Tuning a helical minibinder against sarcosine oxidase subunit gamma

The target, sarcosine oxidase subunit gamma from Sphingomonadales: MILPGNATVTDATSIIALPAAPLHALEIWSNPQDLATRVHKALGFALPPMNRSAGNAAITLLRYEPTVWLVEGDTSVLADTLGDDGALTAIGGGIVRFRIAGPGWRELLLEGGVFDTSPAALPVGATAATVIDHVGVRLFATSEDACIVYVPASYAQSLHHFWEEALPLLGA

The starting binder, 84 residues long: HSERDKRILRILRRIARLIKNFPDQVEFSYDQLERYEDPDDDDDEDSEERREEYAAPIEKIFQFFRERMLELLLQLVEVLEEDQ

Backbone model:
């Protein structure tokens, strides 16, 4: 059973560990404007600025750090774009993605964190690196009602359990 | 425990978690600020925007901590006053 048995499909907030999928880090070391232009041409959209996302149906880029983007999806379009000016490194083996969906997702993140998850601070399309229950995580607000949390695999089970115990406190 | 007691414990647990997690969040934010500072990039608009995004994260965390703590304490007071 993939889902916890206590979640409902109506107005409930759910927590789902997503299946493993390719995840890469795109890093730029030199010639940043030229490389950004080449990447823009290859992707069809510009690299997102700090704490933002950009993407299309095949690929999503998330910026949590000044020179590194998290890349979700099909990276084949970037295969020969970087040259010696950057790198694309597979990192997905050490990360579990959780989708938290429903009206309580922003509040659930507050149960273990000390940061502003309001729509003004974390709008749709925004990214943030932070700490939840002592675990460094990456947040991505995917829609009004959902986010993805990228969690180090070694802490994924512990953090999932923490959220499942916190969830009833929201929906009461 | 009564239903009232469960509500009080829930609020107190949230307060305790906020206090417990605050130092970790401050440390994480300082680590991010130290890692992300780029002294070589002072001469463009993107550099100034990055500086603003990095230079105030601790202040925003303190502001959020105060506001969230006050909210929880006021919720606690409200529950306690219901049974006076």
């Amino acid at each position: 059973m993939i889902l916890p048995g206590n979640a409902t499909v109506t107005d409930a907030t759910s927590i789902i560990a997503l299946p493993a999928a390719p995840l890469h880090a795109l890093e730029i070391w030199s010639n940043p404007q030229d490389l950004a232009t080449r990447v823009h041409k290859a992707l069809g959209f510009a690299l997102p600025p700090m704490n933002r996302s950009a993407g299309n149906a095949a690929i999503t880029l998330l910026r949590y750090e000044p020179t590194v983007w998290l890349v979700e999806g099909d990276t084949s379009v970037l295969a020969d774009t970087l040259g010696d000016d950057g790198a694309l490194t597979a990192i997905g083996g050490g990360i579990v993605r959780f989708r938290i969906a429903g009206p309580g997702w922003r509040e659930l993140l507050l149960e273990g964190g000390v940061f502003d998850t309001s729509p003004a601070a974390l709008p749709v399309g925004a990214t943030a690196a932070t700490v939840i229950d002592h675990v460094g995580v990456r947040l991505f607000a995917t829609s009004e009602d959902a986010c993805i949390v990228y969690v180090p695999a070694s802490y994924a089970q512990s953090l999932h359990h923490f959220w499942e115990e916190a969830l009833p406190l929201l929906g009461a | 425990h009564s239903e009232r007691d469960k509500r009080i414990l829930r609020i107190l647990r949230r307060i305790a978690r906020l206090i417990k997690n605050f130092p970790d969040q401050v440390e994480f934010s300082y680590d991010q600020l130290e890692r992300y500072e780029d002294p070589d990039d002072d001469d463009d608009e993107d550099s100034e925007e990055r500086r603003e995004e990095y230079a105030a994260p601790i202040e925003k965390i303190f502001q959020f901590f105060r506001e969230r703590m006050l909210e929880l304490l006021l919720q606690l007071v409200e529950v306690l006053e219901e049974d006076q």

The binder's two helices lie across a target loop containing Val114 and Phe115. Around it are acidic Glu107 and Glu111, nonpolar Phe162 and Leu169, the Ala129 to Val131 strand with nearby His134, and a patch at target Met50 and Pro66. All structures and binding changes here are computational predictions, not observations.

Each trial modifies the best design so far, called the reference. Changed residues are always the binder's, and numbers above 84 are always the target's.

1. Arg14 to Lys, Arg17 to Leu, Asn21 to His and Phe65 to Leu. The arginines start out paired with Glu111, Asn21 hydrogen-bonds to the Gly112 backbone, and Phe65 touches Val114. The modelled interface deteriorates. His21 adds contact with Asp133 and His134, but Lys14 switches to Glu107 and Leu17 hardly reaches the target. Leaving Glu111 unpaired may be the cost.

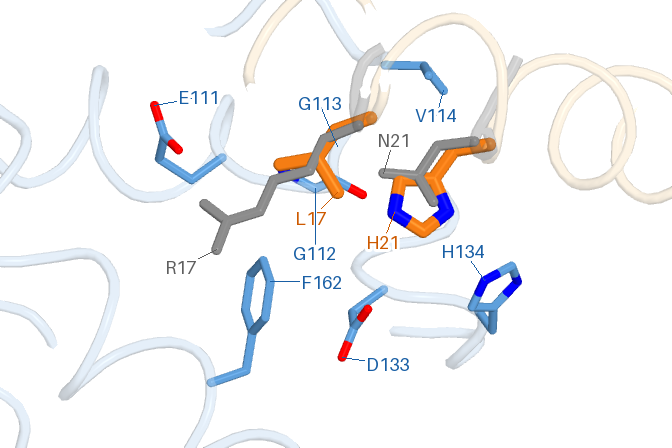
Asn21 to His and Arg17 to Leu near target Glu111, Gly112 and His134, with old side chains gray, new ones orange and target residues blue. Dashes in these pictures mark polar contacts in a single prediction; the text counts only contacts that most of the models share.

2. Arg14 to Lys and Ser29 to His. Arg14 binds Glu111 and the Leu169 backbone, while Ser29 has no lasting contact. The pair is predicted to stabilize the complex and is kept. Lys14 forms salt bridges with Glu107 and Glu111, His29 grazes the strand, and binder Gln25 gains a hydrogen bond to the Val114 backbone. Fuller pairing of the acidic patch plausibly helps, though neither change is isolated.

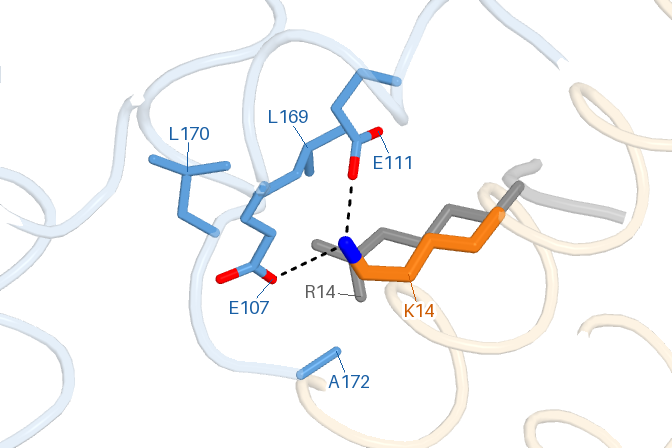
Arg14 to Lys beside target Glu107, Glu111 and Leu169.

3. Glu53 to His and Tyr54 to Gln. Both old residues touch target Met50, and Tyr54 also meets target Pro66. The modelled interface holds about level, so the reference stays. Gln54 disengages while His53 covers the same patch, perhaps compensating.

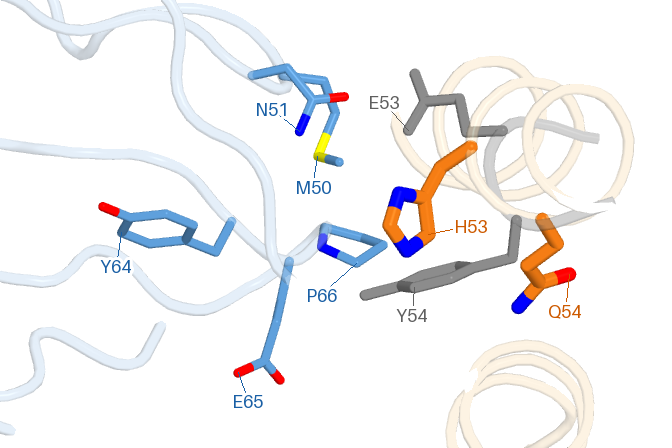
Tyr54 to Gln and Glu53 to His near target Met50 and Pro66.

4. Glu53 to Met, Pro57 to Ala and Gln75 to Lys. Only Glu53 has a steady partner, target Met50. The modelled interface improves, and all three changes carry forward. Met53 keeps that partner, Ala57 has none, Lys75 brushes Ala172, and binder Gln25 loses its backbone bond. The contacts explain little, although methionine may suit its nonpolar neighbor and removing proline may steady the second helix.

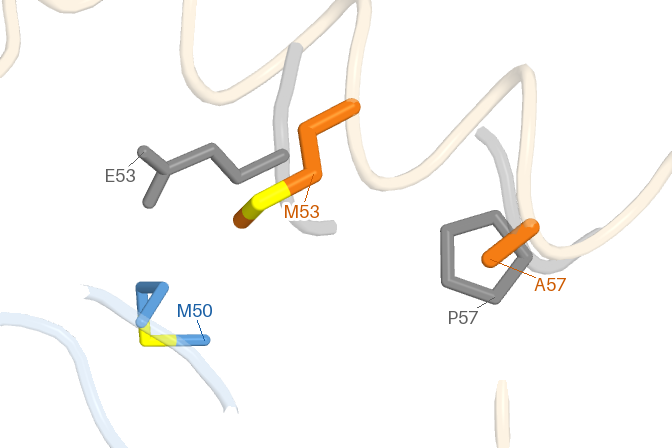
Glu53 to Met and Pro57 to Ala with target Met50.

5. Arg10 to Lys, Arg13 to Ile, Asp24 to Ile and Lys60 to Asn. The arginines rest on Leu169, Asp24 hydrogen-bonds to His134, and Lys60 has no regular partner. This set is predicted to stabilize the complex and becomes the reference. Ile13 meets Leu169, Ile24 spans Val131 and His134, and binder Lys10 and Lys75 bond to the Pro168 and Ala172 backbones, respectively. Both nonpolar packing and the added hydrogen bonds could contribute.

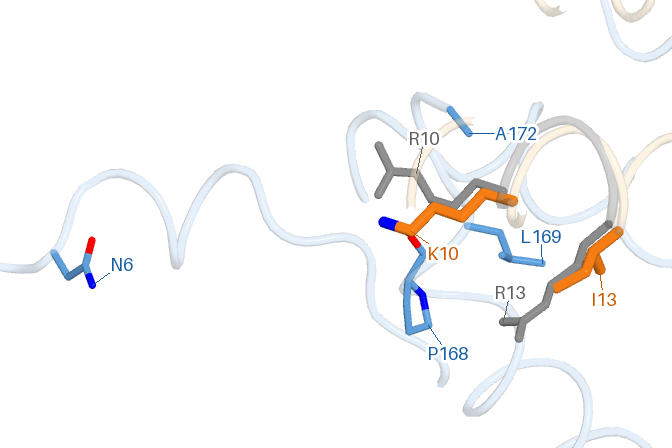
Arg10 to Lys and Arg13 to Ile beside target Pro168, Leu169 and Ala172.

6. Arg17 to Leu, Gln25 to Asn and Arg50 to Ile. Arg17 pairs with Glu111 and touches Phe162, Gln25 bonds to Thr130 and, in this reference, the Val114 backbone, and Arg50 meets target Pro66. Predicted stability is about unchanged, and the reference stands. Asn25 retains the Thr130 bond, while Leu17 and Ile50 preserve packing. The Arg17 salt bridge seems dispensable here.

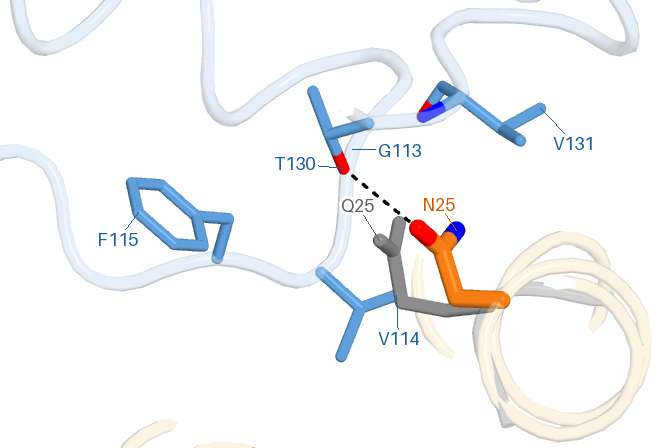
Gln25 to Asn between target Val114 and Thr130.

7. Gln25 to Asn, Phe64 to Thr and Glu67 to Arg. Gln25 links loop and strand, Phe64 covers Leu110 and Val114 through Asp116, and Glu67 has no steady contact. The modelled interface comes out much the same, so nothing is adopted. Thr64 loses Leu110 and Phe115, but Arg67 pairs with Asp116 and Asn25 bonds to Thr130 and the Val131 backbone, possibly offsetting the missing ring.

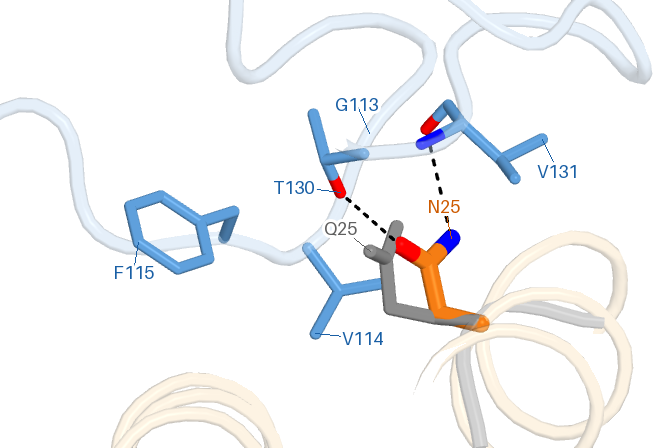
Gln25 to Asn with target Val114, Thr130 and Val131.

8. Arg17 to Lys, Asn21 to Ile, Phe28 to Arg and Tyr36 to Pro. Beforehand, Arg17 pairs with Glu111, Asn21 skims the central loop, Phe28 lies along the strand, and Tyr36 touches target Pro66. The modelled interface deteriorates sharply. Lys17 makes no salt bridge, Arg28 covers less strand, Pro36 loses contact, and binder Leu18 and Phe22 leave Val114. Helix distortion by proline is one possible cause.

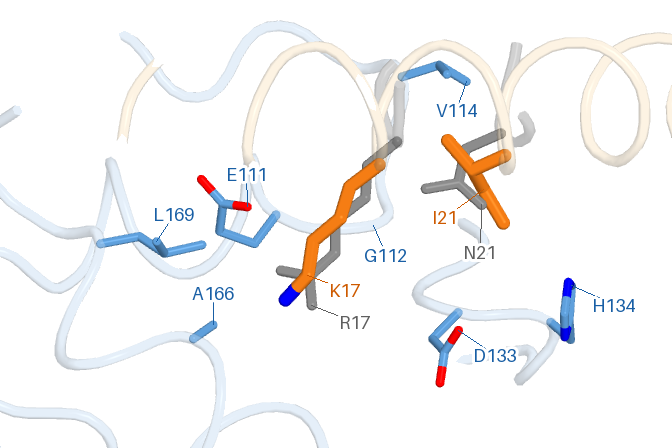
Asn21 to Ile and Arg17 to Lys near target Glu111, His134 and Leu169.

9. Lys14 to Glu, Leu18 to Tyr, Tyr54 to Thr and Phe65 to Trp. Lys14 bridges the acidic patch, Leu18 and Phe65 touch Val114, and Tyr54 meets target Pro66. The combination is predicted to destabilize the complex greatly. No reliable placement emerges, so charge repulsion and crowding around Val114 are only suspects.

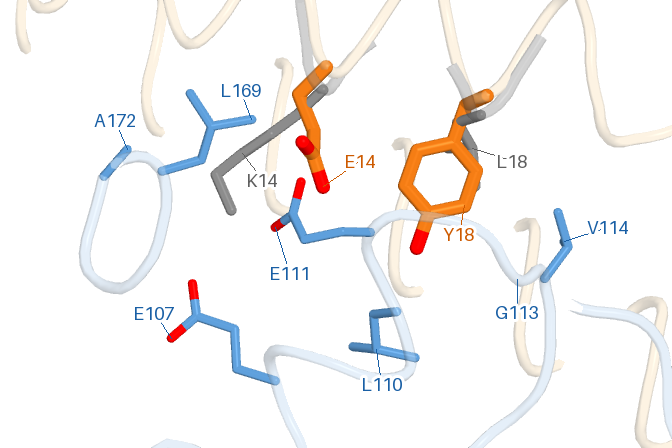
Lys14 to Glu and Leu18 to Tyr, overlaid on the reference pose near target Glu107, Glu111 and Val114.

10. Ile24 to Gln, Gln25 to Leu and Arg50 to Phe. Ile24 touches Val131 and His134, Gln25 bonds to Val114 and Thr130, and Arg50 meets target Pro66. A large deterioration of the modelled interface follows. Gln24 bonds to His134 but loses Val131, and binder Ile61 leaves the loop. Leu25 still packs, but its side chain cannot hydrogen-bond, which probably leaves polar target groups unsatisfied.

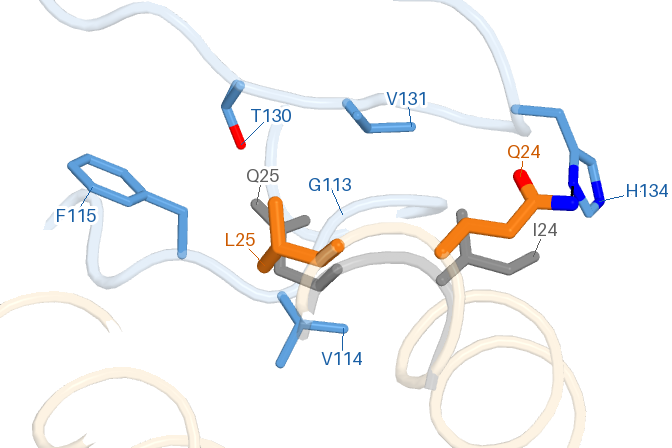
Gln25 to Leu and Ile24 to Gln near target Val114, Thr130 and His134.

11. Arg17 to Gln, Ile24 to Val and Phe64 to Leu. The originals engage Glu111 and Phe162, Val131 and His134, and Leu110 and the central loop, respectively. These changes are predicted to destabilize the complex. Gln17 loses the salt bridge, Val24 misses Val131, and Leu64 gives up Leu110 and Val114. The smaller side chains apparently lack reach.

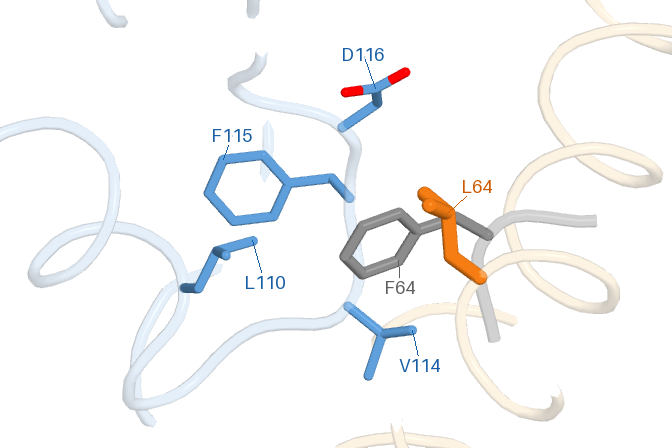
Phe64 to Leu beside target Leu110, Val114, Phe115 and Asp116.

12. Ile24 to Val and Phe64 to His. Ile24 spans Val131 and His134, while Phe64 extends from the loop to Leu110. The modelled interface deteriorates. Val24 keeps only His134, and His64 keeps the loop without Leu110. Reduced hydrophobic packing is the likely reason, though either change could dominate.

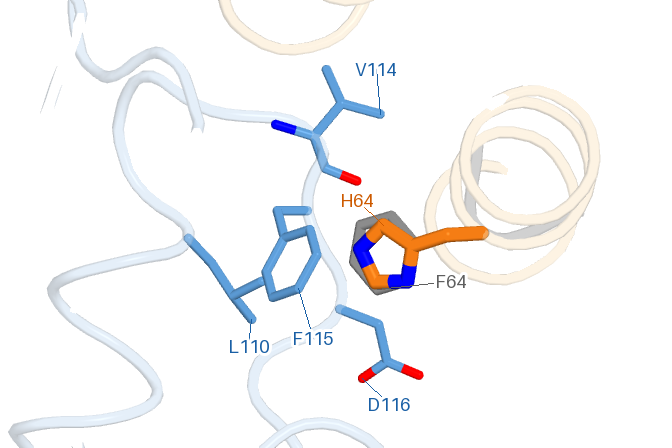
Phe64 to His beside target Leu110, Val114 and Phe115.

13. Ile13 to Leu, Lys14 to Met and Phe22 to Leu. Ile13 rests on Leu169, Lys14 pairs with Glu107 and Glu111, and Phe22 touches Val114. The prediction is a destabilized complex. Both leucines keep those partners, but Met14 retains only Leu169, suggesting that the lost positive charge matters.

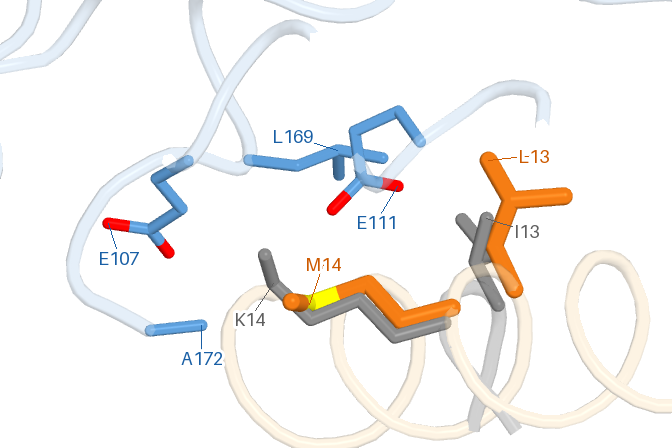
Lys14 to Met and Ile13 to Leu near target Glu107, Glu111 and Leu169.

14. Lys10 to Gln and Phe65 to Pro. Lys10 bonds to the Pro168 backbone, and Phe65 sits against Val114. The modelled interface deteriorates severely. Both replacements preserve their contacts, yet binder Phe22 and Ile61 come off the central loop. Proline lacks the backbone NH that a helix needs, so it may disturb the surrounding packing.

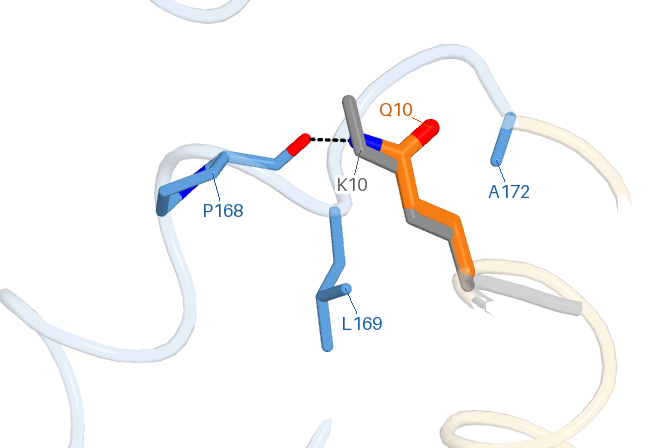
Lys10 to Gln with target Pro168, Leu169 and Ala172.

15. Lys10 to Met, Ile24 to Ser, Gln25 to Leu and Ile61 to Val. Lys10 bonds to Pro168 and Gln25 to Val114 and Thr130, while Ile24 reaches Val131 and His134, and Ile61 covers Val114 and Phe115. Together the changes are predicted to destabilize the complex strongly. Met10 and Leu25 forfeit those bonds, Ser24 holds only His134, and Val61 scarcely meets Val114. Polar and nonpolar losses probably add up.

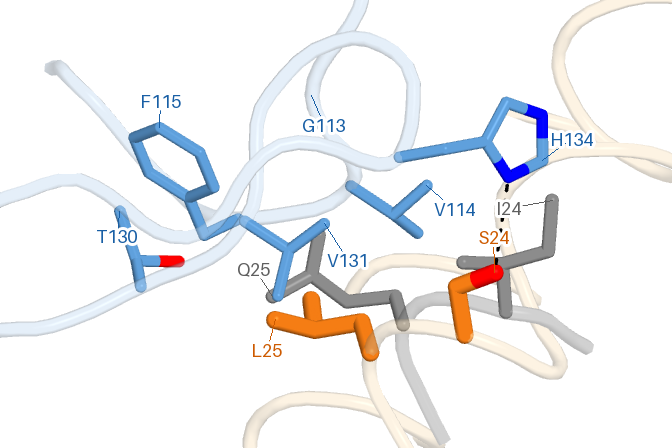
Gln25 to Leu and Ile24 to Ser near target Thr130, Val131 and His134.

16. Leu18 to Val, Asn21 to Phe, Phe64 to Val and Phe65 to Val. All four originals touch Val114, Asn21 only lightly. The modelled interface deteriorates. Phe21 finds Gly112, Asp133, His134 and Phe162, but Val18 and Val65 only graze Val114, and binder Phe22 and Ile61 lose it. The new packing seems not to repay uncovering that valine.

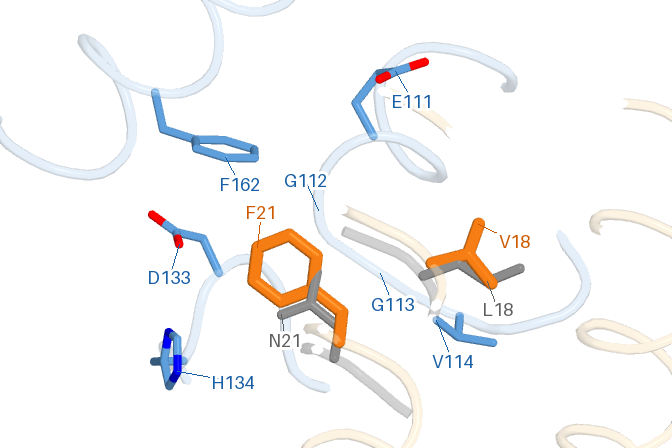
Asn21 to Phe and Leu18 to Val near target Val114, His134 and Phe162.

17. Lys14 to Glu, Arg50 to Tyr, Phe64 to Trp and Lys75 to Trp. The old residues meet the target's acidic patch, Pro66, central loop and Ala172, respectively. Major destabilization of the complex is predicted, with no dependable binding geometry. As in trial 9, Glu14 may repel the acidic patch, though the bulky rings could also interfere.

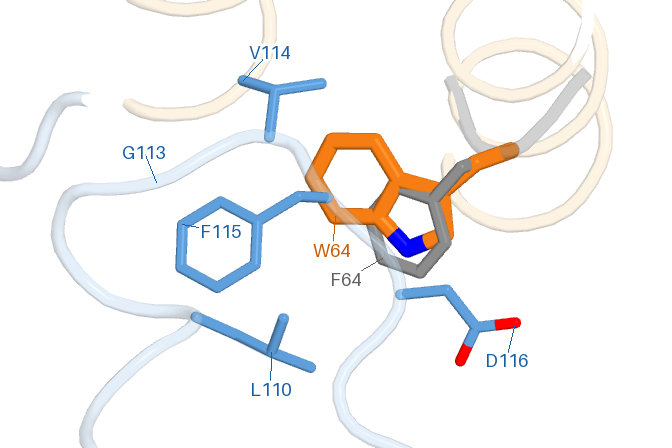
Phe64 to Trp, overlaid on the reference pose near target Leu110, Val114 and Phe115.

18. Phe28 to Leu, Phe64 to Leu and Arg68 to Pro. The phenylalanines cover the strand and loop, while Arg68 just reaches Leu110. The modelled interface deteriorates greatly, and the binder cannot be placed with confidence. Smaller packing surfaces combined with a disrupted helix are a plausible explanation.

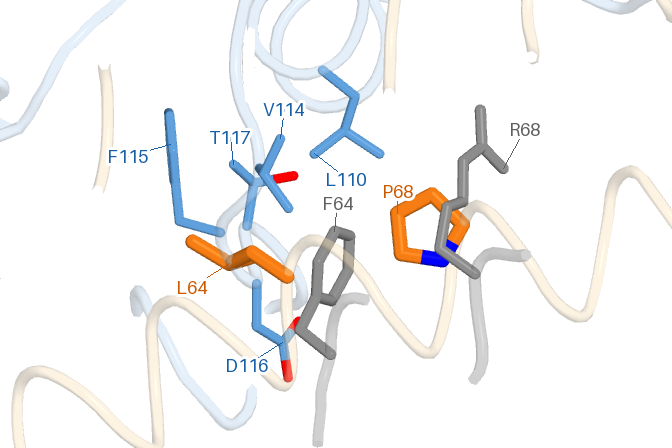
Phe64 to Leu and Arg68 to Pro, overlaid on the reference pose near target Leu110, Phe115 and Asp116.

The best design is the one from trial 5, which also carries the changes from trials 2 and 4. Its modelled interface is confidently placed and greatly improved over the start.

Its sequence: HSERDKRILKILIKIARLIKNFPIQVEFHYDQLERYEDPDDDDDEDSEERREMYAAAIENIFQFFRERMLELLLKLVEVLEEDQ

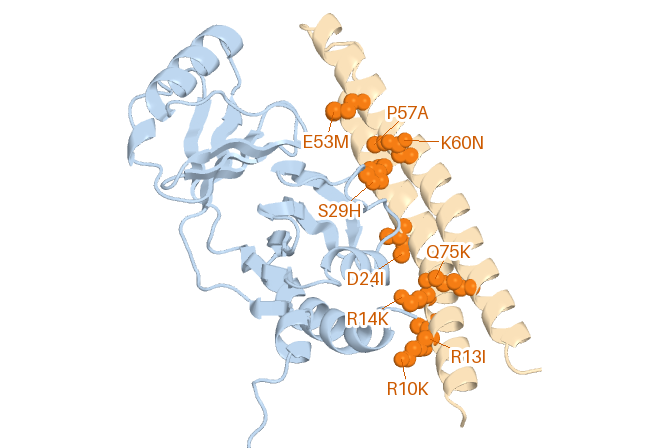
The final complex, with the target pale blue, the binder pale orange and side chains that differ from the start as orange spheres.

Because the changes come in groups, individual preferences remain inferences. The predictions favor a hydrophobic cluster around target Val114, built from binder Leu18, Phe22, Ile61, Phe64 and Phe65, with Ile24 and Phe28 covering Val131. They also favor a positive residue at binder position 14, where lysine reaches Glu107 and Glu111, and an amide at 25, Gln or Asn, to bond with Thr130. At the edges, binder Lys10 and Lys75 supply hydrogen bonds to the target backbone, while nonpolar Ile13 and Met53 meet target Leu169 and Met50. Binder Arg17, Tyr54 and even Phe64 can be replaced in some combinations, though without predicted gain.

The predictions argue against an acidic residue at binder position 14, leucine at 25, new prolines within the helices, and smaller side chains around Val114 or Val131 without compensation. Larger residues at binder position 21 add contacts, but appear only in designs predicted to be less stable.